Trial-by-trial changes to a nanobody against a minor tail protein

The target is a minor tail protein; the sequence shown may be one domain of it.

Target sequence: MCWGRLGAGAGGWTPYTPTFTASGGGAALGNGLMDAEYTLNGDECHLRISFVAGSSTTFGTGGLRWGLPFTAAALPHASMFWAGSAMCSDTGLAYYPGMCRITGGVGYLVGISTTTAAGSTPTEWRPATPFTWATGDYASFGITYRIA

Starting binder, a nanobody (VHH) numbered sequentially along the chain: QVQLVESGGGLVQPGGSLRLSCAASGSDVDFDYMGWYRQAPGKQRELVAHISYEGLADYADSVKGRFTISRDNAKNTVYLQMNSLKPEDTAVYYCNEVEFFSLDFDNPVINPDASWGQGTQVTVSS

Predicted structure:
Amino acid sequence: MCWGRLGAGAGGWTPYTPTFTASGGGAALGNGLMDAEYTLNGDECHLRISFVAGSSTTFGTGGLRWGLPFTAAALPHASMFWAGSAMCSDTGLAYYPGMCRITGGVGYLVGISTTTAAGSTPTEWRPATPFTWATGDYASFGITYRIA
Amino acid sequence: QVQLVESGGGLVQPGGSLRLSCAASGSDVDFDYMGWYRQAPGKQRELVAHISYEGLADYADSVKGRFTISRDNAKNTVYLQMNSLKPEDTAVYYCNEVEFFSLDFDNPVINPDASWGQGTQVTVSS
């Protein structure tokens, strides 16, 4: 009986392919890798995404976005969001731990670097933030949100 | 690749009204938060209003109660209805995506790589 609780929420992970876009356009996965899956507990979605940039991946302009399997439920204030964990790497050079964010009613998540250098404000991941993204750079995300 | 076209500005007397429009176009353009900025001569560009994709709006204190932002997501267009205009509202008005961290108005973050339109001039004088 007790061990069923340990496995009950993990039994139904469904793979999906997130879109990869940028808010100003021009991003494309190309030959990059995307490995993502979710599981549902009612309207609660548990989500994992892993991304590796390929040699033909483009990053466009604006904030980088990874598509959700389901549109997020509405939230009553523009500043509200579901928070998750994220990490990205400038491969061979550095790791950048951070968070990810889903705001109400949207179909994507964004990554956010937490930076302490020289009083920098935390910023969303962009083609040149937290580093200039290039071939072999990677990111992974974990988050729970409510579906619409 | 985003292109922003502001319109609707003009010369108006104090207490008058104007309605600004801004169309965003380009392949794959999809802004979550859109907003209106203004820049008076010799001053920094400032955020005056923003609106989420779902229509949740907020305003800088200097315009609250007088301005109303709205958007039409099907047309990728944002609007600013400006009522009870004052001479201090005189500026060039621009639209753009709004950084999430600028939503509280106190610490606006302006992406240096942002693409801006030509703006639309609003002049309030008697």
């Amino acid at each position: 009986m007790c061990w069923g609780r340990l496995g009950a929420g993990a039994g139904g992970w469904t793979p999906y392919t997130p879109t990869f876009t940028a808010s100003g356009g021009g991003a494309a996965l190309g030959n990059g890798l995307m490995d993502a899956e979710y599981t549902l507990n009612g309207d609660e979605c548990h989500l994992r995404i892993s991304f590796v940039a390929g040699s033909s991946t483009t990053f466009g302009t604006g904030g980088l976005r990874w598509g959700l399997p389901f549109t997020a439920a509405a939230l009553p204030h523009a500043s509200m969001f579901w928070a998750g964990s994220a990490m990205c790497s400038d491969t061979g050079l550095a790791y950048y731990p951070g968070m990810c964010r889903i705001t109400g009613g949207v179909g994507y998540l964004v990554g956010i670097s937490t930076t302490t250098a020289a009083g920098s404000t935390p910023t969303e991941w962009r083609p040149a933030t937290p580093f200039t993204w290039a071939t072999g750079d990677y990111a992974s995300f974990g988050i729970t949100y409510r579906i619409a | 690749q985003v292109q922003l076209v502001e319109s609707g500005g003009g010369l108006v007397q104090p207490g008058g009204s104007l309605r600004l429009s801004c169309a965003a176009s380009g392949s794959d353009v999809d802004f979550d938060y859109m907003g209106w900025y203004r820049q008076a001569p010799g001053k920094q560009r400032e955020l005056v209003a923003h609106i989420s994709y779902e229509g949740l709006a907020d305003y800088a204190d200097s315009v609250k109660g007088r301005f109303t932002i709205s958007r039409d997501n099907a047309k990728n267009t944002v609007y600013l209805q400006m009522n009870s205009l004052k001479p201090e509202d005189t500026a060039v008005y621009y639209c753009n995506e709004v950084e999430f961290f600028s939503l509280d108005f106190d610490n606006p973050v302006i992406n240096p790589d942002a693409s801006w339109g030509q703006g639309t001039q609003v002049t309030v004088s008697s």

Every structure and every outcome below was computed by a model, and none has been tested at the bench.

Trial 1. Three swaps were made together in the starting binder, the first parent: S27Y and D30L in CDR1, and L103R in CDR3. The variant ranked worse than the parent, so the starting binder stayed in place. Neither version was given a reliable placement on the target, so there were no contacts to compare. The swaps removed an acid, added a base and enlarged a small side chain, but nothing in the models shows which of these mattered.

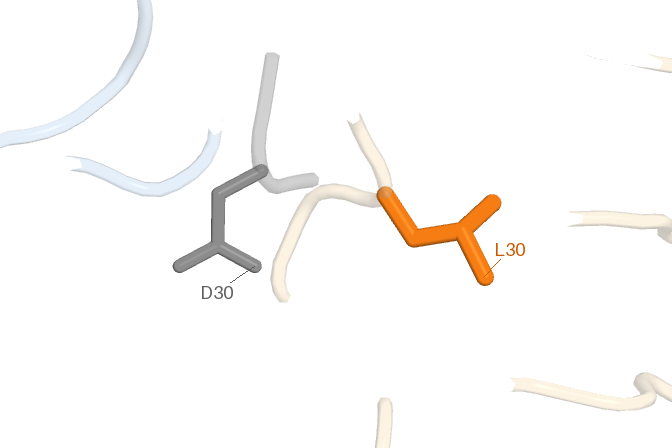
Close-up of D30L, with the old binder laid onto the new pose, the old side chain in gray and the new one in orange; target residues would be blue, but none is close enough to be drawn. The close-ups each come from a single predicted structure, whose polar contacts are dashed; the text goes by what most predictions agree on, which may be fewer bonds.

Trial 2. The only swap was E54Q, in CDR2. Computed binding went up by a large margin, and the variant became the parent. The starting binder had no dependable pose, so the contacts of E54 are unknown. In the new model, Q54 lay against the target's A74, G104 and G105, and its side chain hydrogen-bonded to the backbone of L75 and G105. Glutamine is close to glutamate in size but carries no charge, and that neutrality probably suited this stretch of the target better.

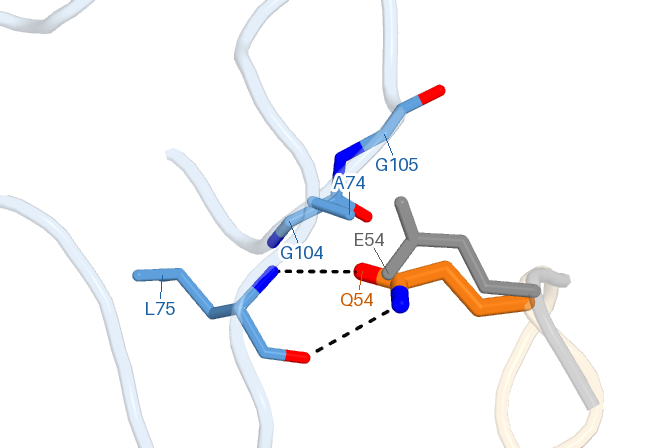
Close-up of E54Q beside target residues A74, L75, G104 and G105.

Trial 3. Three swaps went in together: D32E in CDR1, Q54G in CDR2 and F100Y in CDR3. The calculation favored the variant, which replaced the parent. E32 kept the salt bridge to the target's R101 and the hydrogen bond to T103, and it now rested against Y108 where D32 had hydrogen-bonded to it. G54 gave up the contacts of Q54. Y100 stayed against S79, F81 and R101, as F100 had, and its side chain added a hydrogen bond to the backbone of S79. Elsewhere, the binder's Y33 lost its contact with T103, and E97 its salt bridge with R65. The hydroxyl that tyrosine adds may have helped, but the three swaps were never separated.

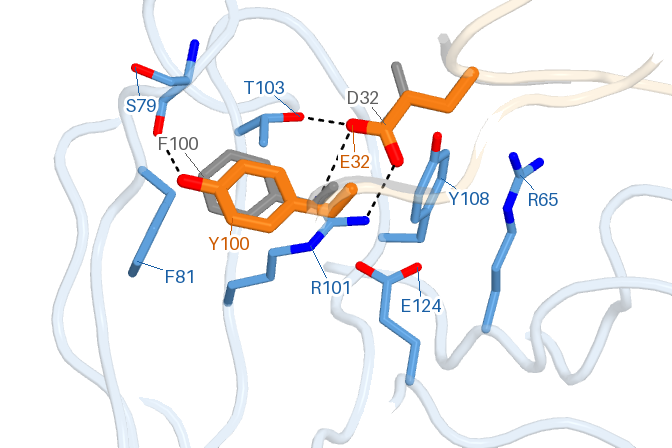
Close-up of F100Y and D32E with target residues R65, S79, F81, R101, T103, Y108 and E124.

Trial 4. The swaps were E99D, Y100P and N111Y, all in CDR3. The variant ranked far worse, and the parent was kept. In the parent, E99 formed a salt bridge with the target's R126 and also lay against it, N111 touched the same arginine, and Y100 held S79, F81 and R101. The variant had no trustworthy pose, so the fate of each contact is unknown. Proline has neither the ring nor the hydroxyl of tyrosine, which may be part of the reason, though the trial cannot divide the blame.

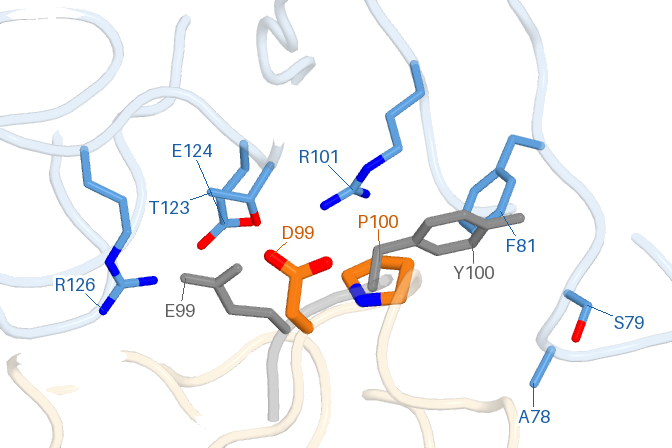
Close-up of Y100P and E99D with target residues A78, S79, F81, R101, T123, E124 and R126.

Trial 5. Here F31N in CDR1 was combined with E97D and Y100W in CDR3. Predicted binding was strongly impaired, and the parent did not change. Before the swaps, F31 rested on the target's S23, E97 hydrogen-bonded to that same serine, and Y100 made its contacts with S79, F81 and R101. Afterwards the model could not place the binder with confidence. Tryptophan is aromatic but bulkier than tyrosine and lacks its hydroxyl, so it may have fitted less well; the other two swaps could equally be responsible.

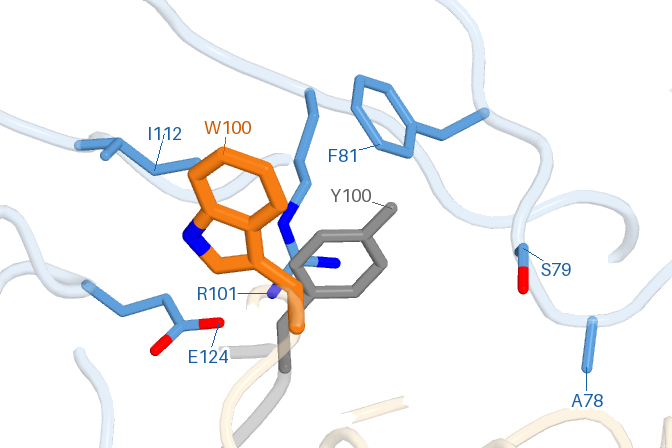
Close-up of Y100W with target residues A78, S79, F81, R101, I112 and E124.

Trial 6. Y100N, in CDR3, was tested alone. It was strongly disfavored by the calculation, and the parent stayed. With no other swap present, the drop belongs to this position. Y100 had lain against S79, F81 and R101 and hydrogen-bonded to the backbone of S79, whereas the asparagine variant had no dependable pose. Asparagine is polar and can hydrogen-bond, but it is small and has no aromatic ring, so the likely shortfall is the ring's broad surface.

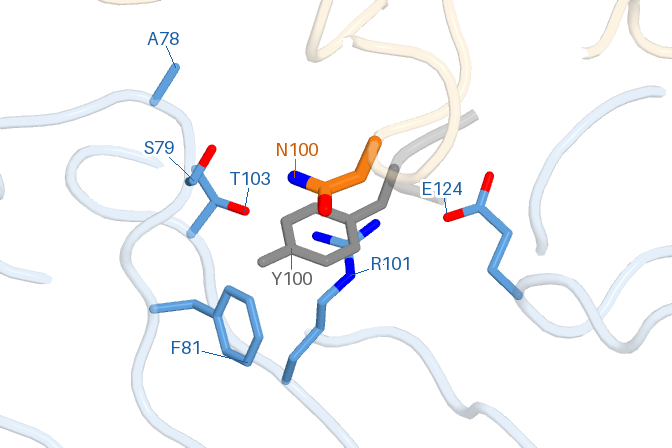
Close-up of Y100N with target residues A78, S79, F81, R101, T103 and E124.

Trial 7. The single swap was D30W, in CDR1. Computed binding went down sharply, leaving the parent as it was. D30 had formed a salt bridge with the target's R65, while its backbone hydrogen-bonded to R65 and to the backbone of S23. No reliable pose came back for W30. Tryptophan is large and uncharged, so it cannot replace the salt bridge, which is a plausible reason for the fall.

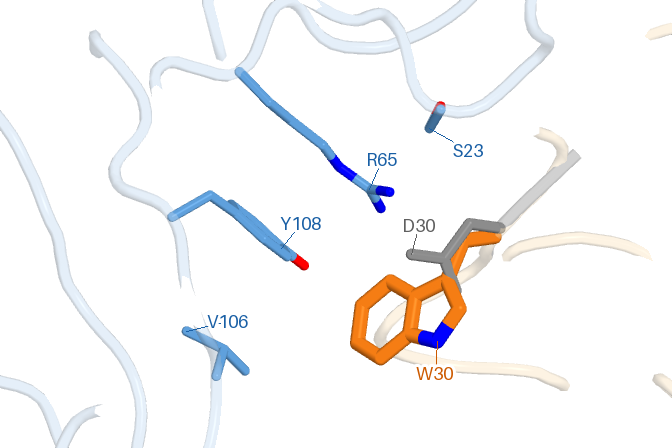
Close-up of D30W with target residues S23, R65, V106 and Y108.

Trial 8. Y33W in CDR1 and N111W in CDR3 were made together. The result ranked far worse, and the parent was retained. This variant did have a readable pose. W33 kept the hydrogen bond to the backbone of A78 and the contact with that residue, and it also reached R101 and T103. W111 kept R126 and added T123. Nearby, D30 lost its backbone hydrogen bonds to S23 and R65 but gained one to Y108, D28 gained contacts with T21 and R65, and E99 no longer lay against R126. The added bulk may have disturbed these neighbors, but the contacts alone do not account for so large a drop.

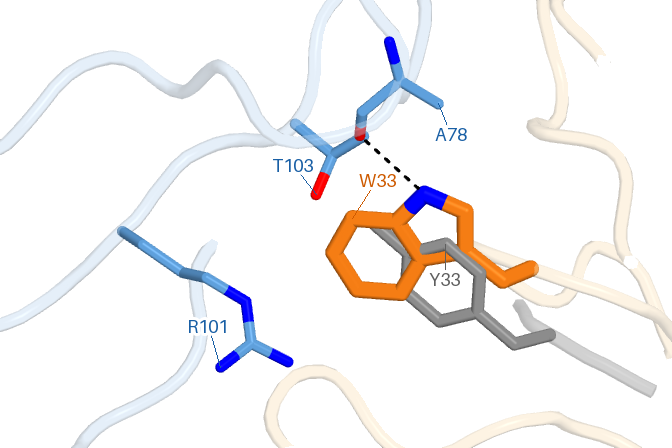
Close-up of Y33W with target residues A78, R101 and T103.

Trial 9. D28N, in CDR1, was the sole swap. It, too, was predicted to impair binding severely, so the parent stood. D28 had only grazed the target's A22, S23 and G25, and N28 did the same. Further away, E32 gained a contact with T103 and F101 lost one with E124. These small shifts do not explain the size of the result.

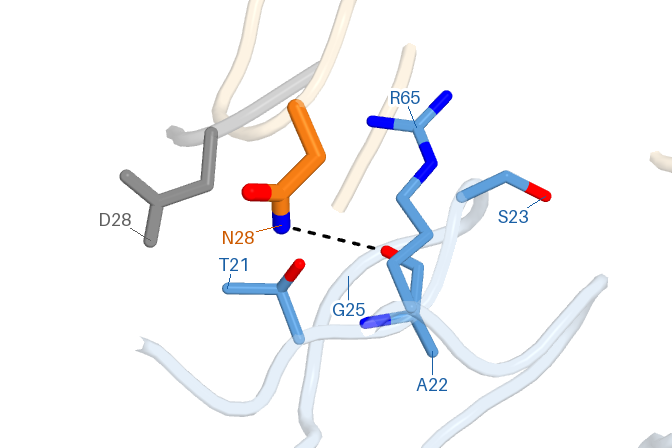
Close-up of D28N, with the old binder laid onto the new pose, beside target residues T21, A22, S23, G25 and R65.

Trial 10. S27R and V29T in CDR1 were joined by Y100G in CDR3. The calculation ranked the variant far worse, and the parent carried on. S27 and V29 had made only light contact with the target's loop at S23 to G26, while Y100 made the fuller set described above. The variant's pose could not be trusted. Glycine has no side chain with which to replace tyrosine's contacts, a likely contributor, although the CDR1 swaps were not tested separately.

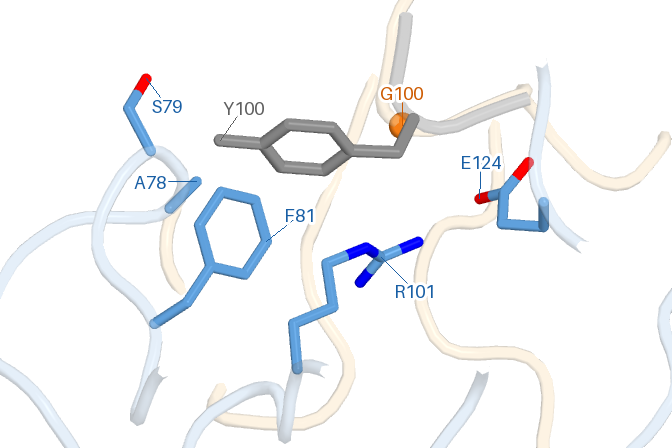
Close-up of Y100G with target residues A78, S79, F81, R101 and E124.

Trial 11. Three neighboring CDR3 residues changed at once: E99Y, Y100N and F101I. Computed binding fell steeply, and the parent remained. E99 had paired with R126, and F101 had covered I112, P122, T123 and E124. None of the three new residues had a dependable placement. Since Y100N alone had already ranked far worse, this trial says little about E99Y or F101I.

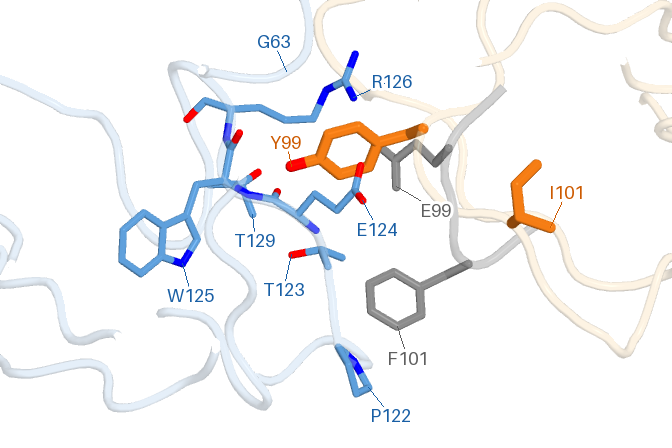
Close-up of F101I and E99Y, with the variant laid onto the earlier design's pose, beside target residues G63, P122, T123, E124, W125, R126 and T129.

Trial 12. L56S, in CDR2, was made by itself. The variant ranked far worse, and the parent held. L56 had rested on the target's P76, H77 and A78, in a loop; S56 came without a trustworthy pose. Serine is smaller and more polar than leucine, so it probably offers this patch too little greasy surface.

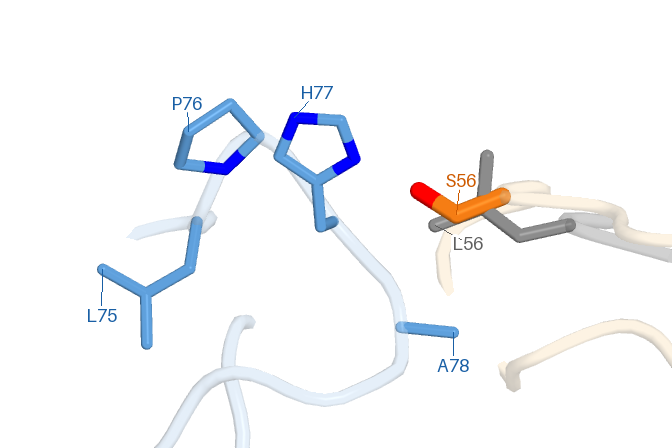
Close-up of L56S with target residues L75, P76, H77 and A78.

Trial 13. Y100Q was the only swap, again in CDR3. Predicted binding dropped by a wide margin, and the parent was unchanged. The contacts at stake were those of Y100 with S79, F81 and R101, and no reliable pose replaced them. Glutamine is longer than asparagine and still polar, but it also lacks an aromatic ring, which fits the inference drawn from Y100N.

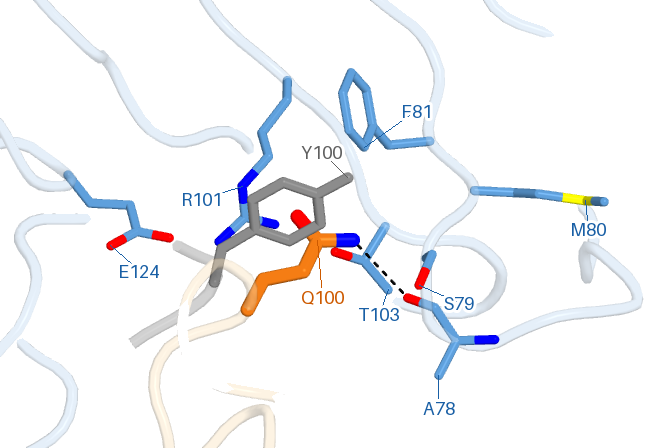
Close-up of Y100Q with target residues A78, S79, M80, F81, R101, T103 and E124.

Trial 14. D28G and Y33F, both in CDR1, were combined. The pair ranked better than the parent and took its place. G28 still only skimmed the target, now at A22 through G25. F33 lost the hydrogen bond to the backbone of A78 and made light contact with A78, R101 and T103. V29 settled against G24. E99 no longer lay against R126 and came near E124, another acid. The contacts do not clearly explain the gain, and the two swaps were not separated.

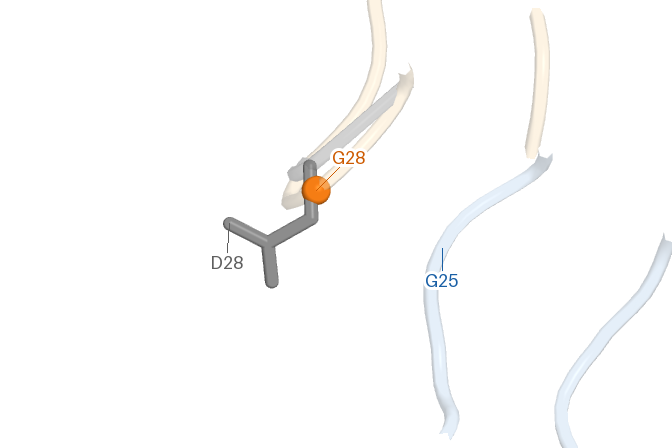
Close-up of D28G with target residue G25.

Trial 15. L56M in CDR2 was paired with F101I in CDR3. The calculation strongly disfavored the variant, so the parent was kept. M56 held on to H77 and A78 and also touched P76. F101 had covered I112, P122, T123 and E124, whereas I101 only brushed P122 and T123. The visible loss was therefore at position 101, where isoleucine has no aromatic ring, but a cost from L56M cannot be excluded.

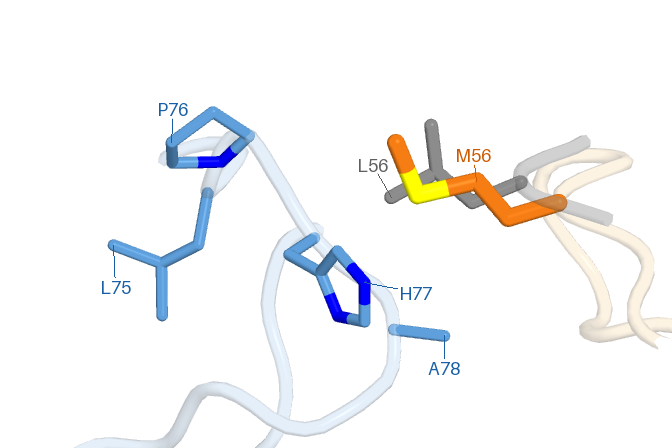
Close-up of L56M with target residues L75, P76, H77 and A78.

Trial 16. Y100P was made alone in CDR3. It ranked far worse, and the parent stayed. Y100 had touched S79, F81, R101 and T103 and hydrogen-bonded to the backbone of S79; P100 kept only R101. Y53 gained a contact with V106, while F101 gained T121 but lost I112 and E124. Proline's small, nonaromatic side chain probably could not cover the same surface.

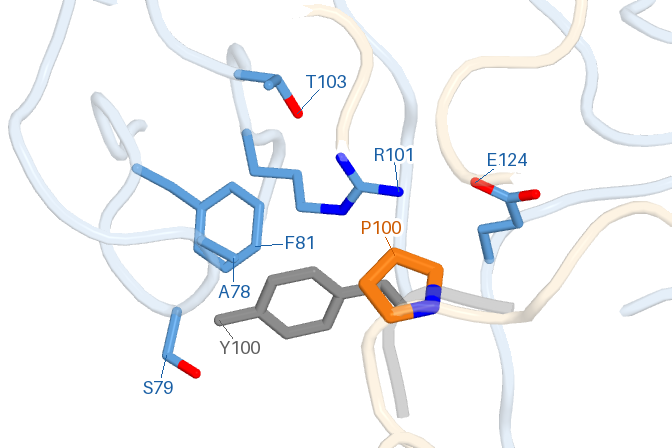
Close-up of Y100P with target residues A78, S79, F81, R101, T103 and E124.

The best design overall was therefore the one from trial 14. It ranked far better than the starting binder, and its modelled interface is moderately confident.

Final binder: QVQLVESGGGLVQPGGSLRLSCAASGSGVDFEFMGWYRQAPGKQRELVAHISYGGLADYADSVKGRFTISRDNAKNTVYLQMNSLKPEDTAVYYCNEVEYFSLDFDNPVINPDASWGQGTQVTVSS

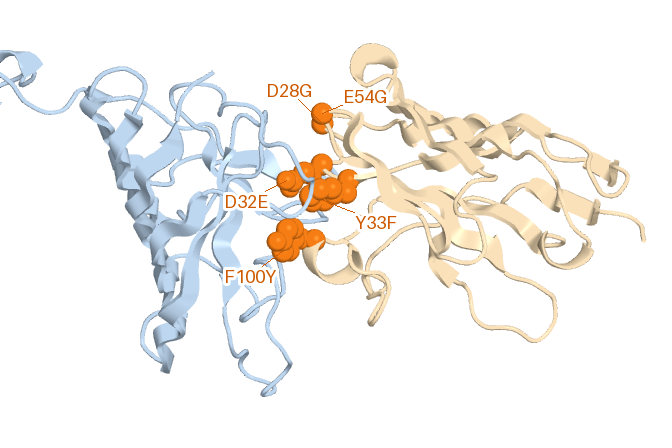
The whole final complex, with the target in pale blue, the binder in pale orange and the side chains that differ from the start as orange spheres.

What this target wants from a binder, as far as the predictions go, is an aromatic anchor, greasy contacts around it and acids facing its arginines. The clearest case is position 100, where tyrosine is favored against S79, F81, R101 and T103. Asparagine, glutamine and proline each ranked far worse there alone; glycine and tryptophan did so only alongside other swaps. Position 56 favors leucine against H77 and A78: serine failed alone, while methionine was tried only with F101I. Phenylalanine at 101 appears useful against I112, P122, T123 and E124, although isoleucine was never tested by itself.

The predictions also favor an acid at 30, facing R65, where tryptophan alone was costly. Acids at 32 and 99 pair with R101 and R126 in the final model, but the evidence there comes from combined swaps. At 54, losing the negative charge was favored, and glycine was later accepted as part of a group.

Some positions call for caution. At 28, asparagine was strongly disfavored alone, yet glycine was accepted together with Y33F, and the contacts do not say why. Added bulk at 33 and 111 ranked poorly as a pair, so neither can be blamed singly. Overall, the predictions advise against trading the tyrosine at 100 for a small or nonaromatic residue, the leucine at 56 for a small polar one, or the acid at 30 for a large neutral one.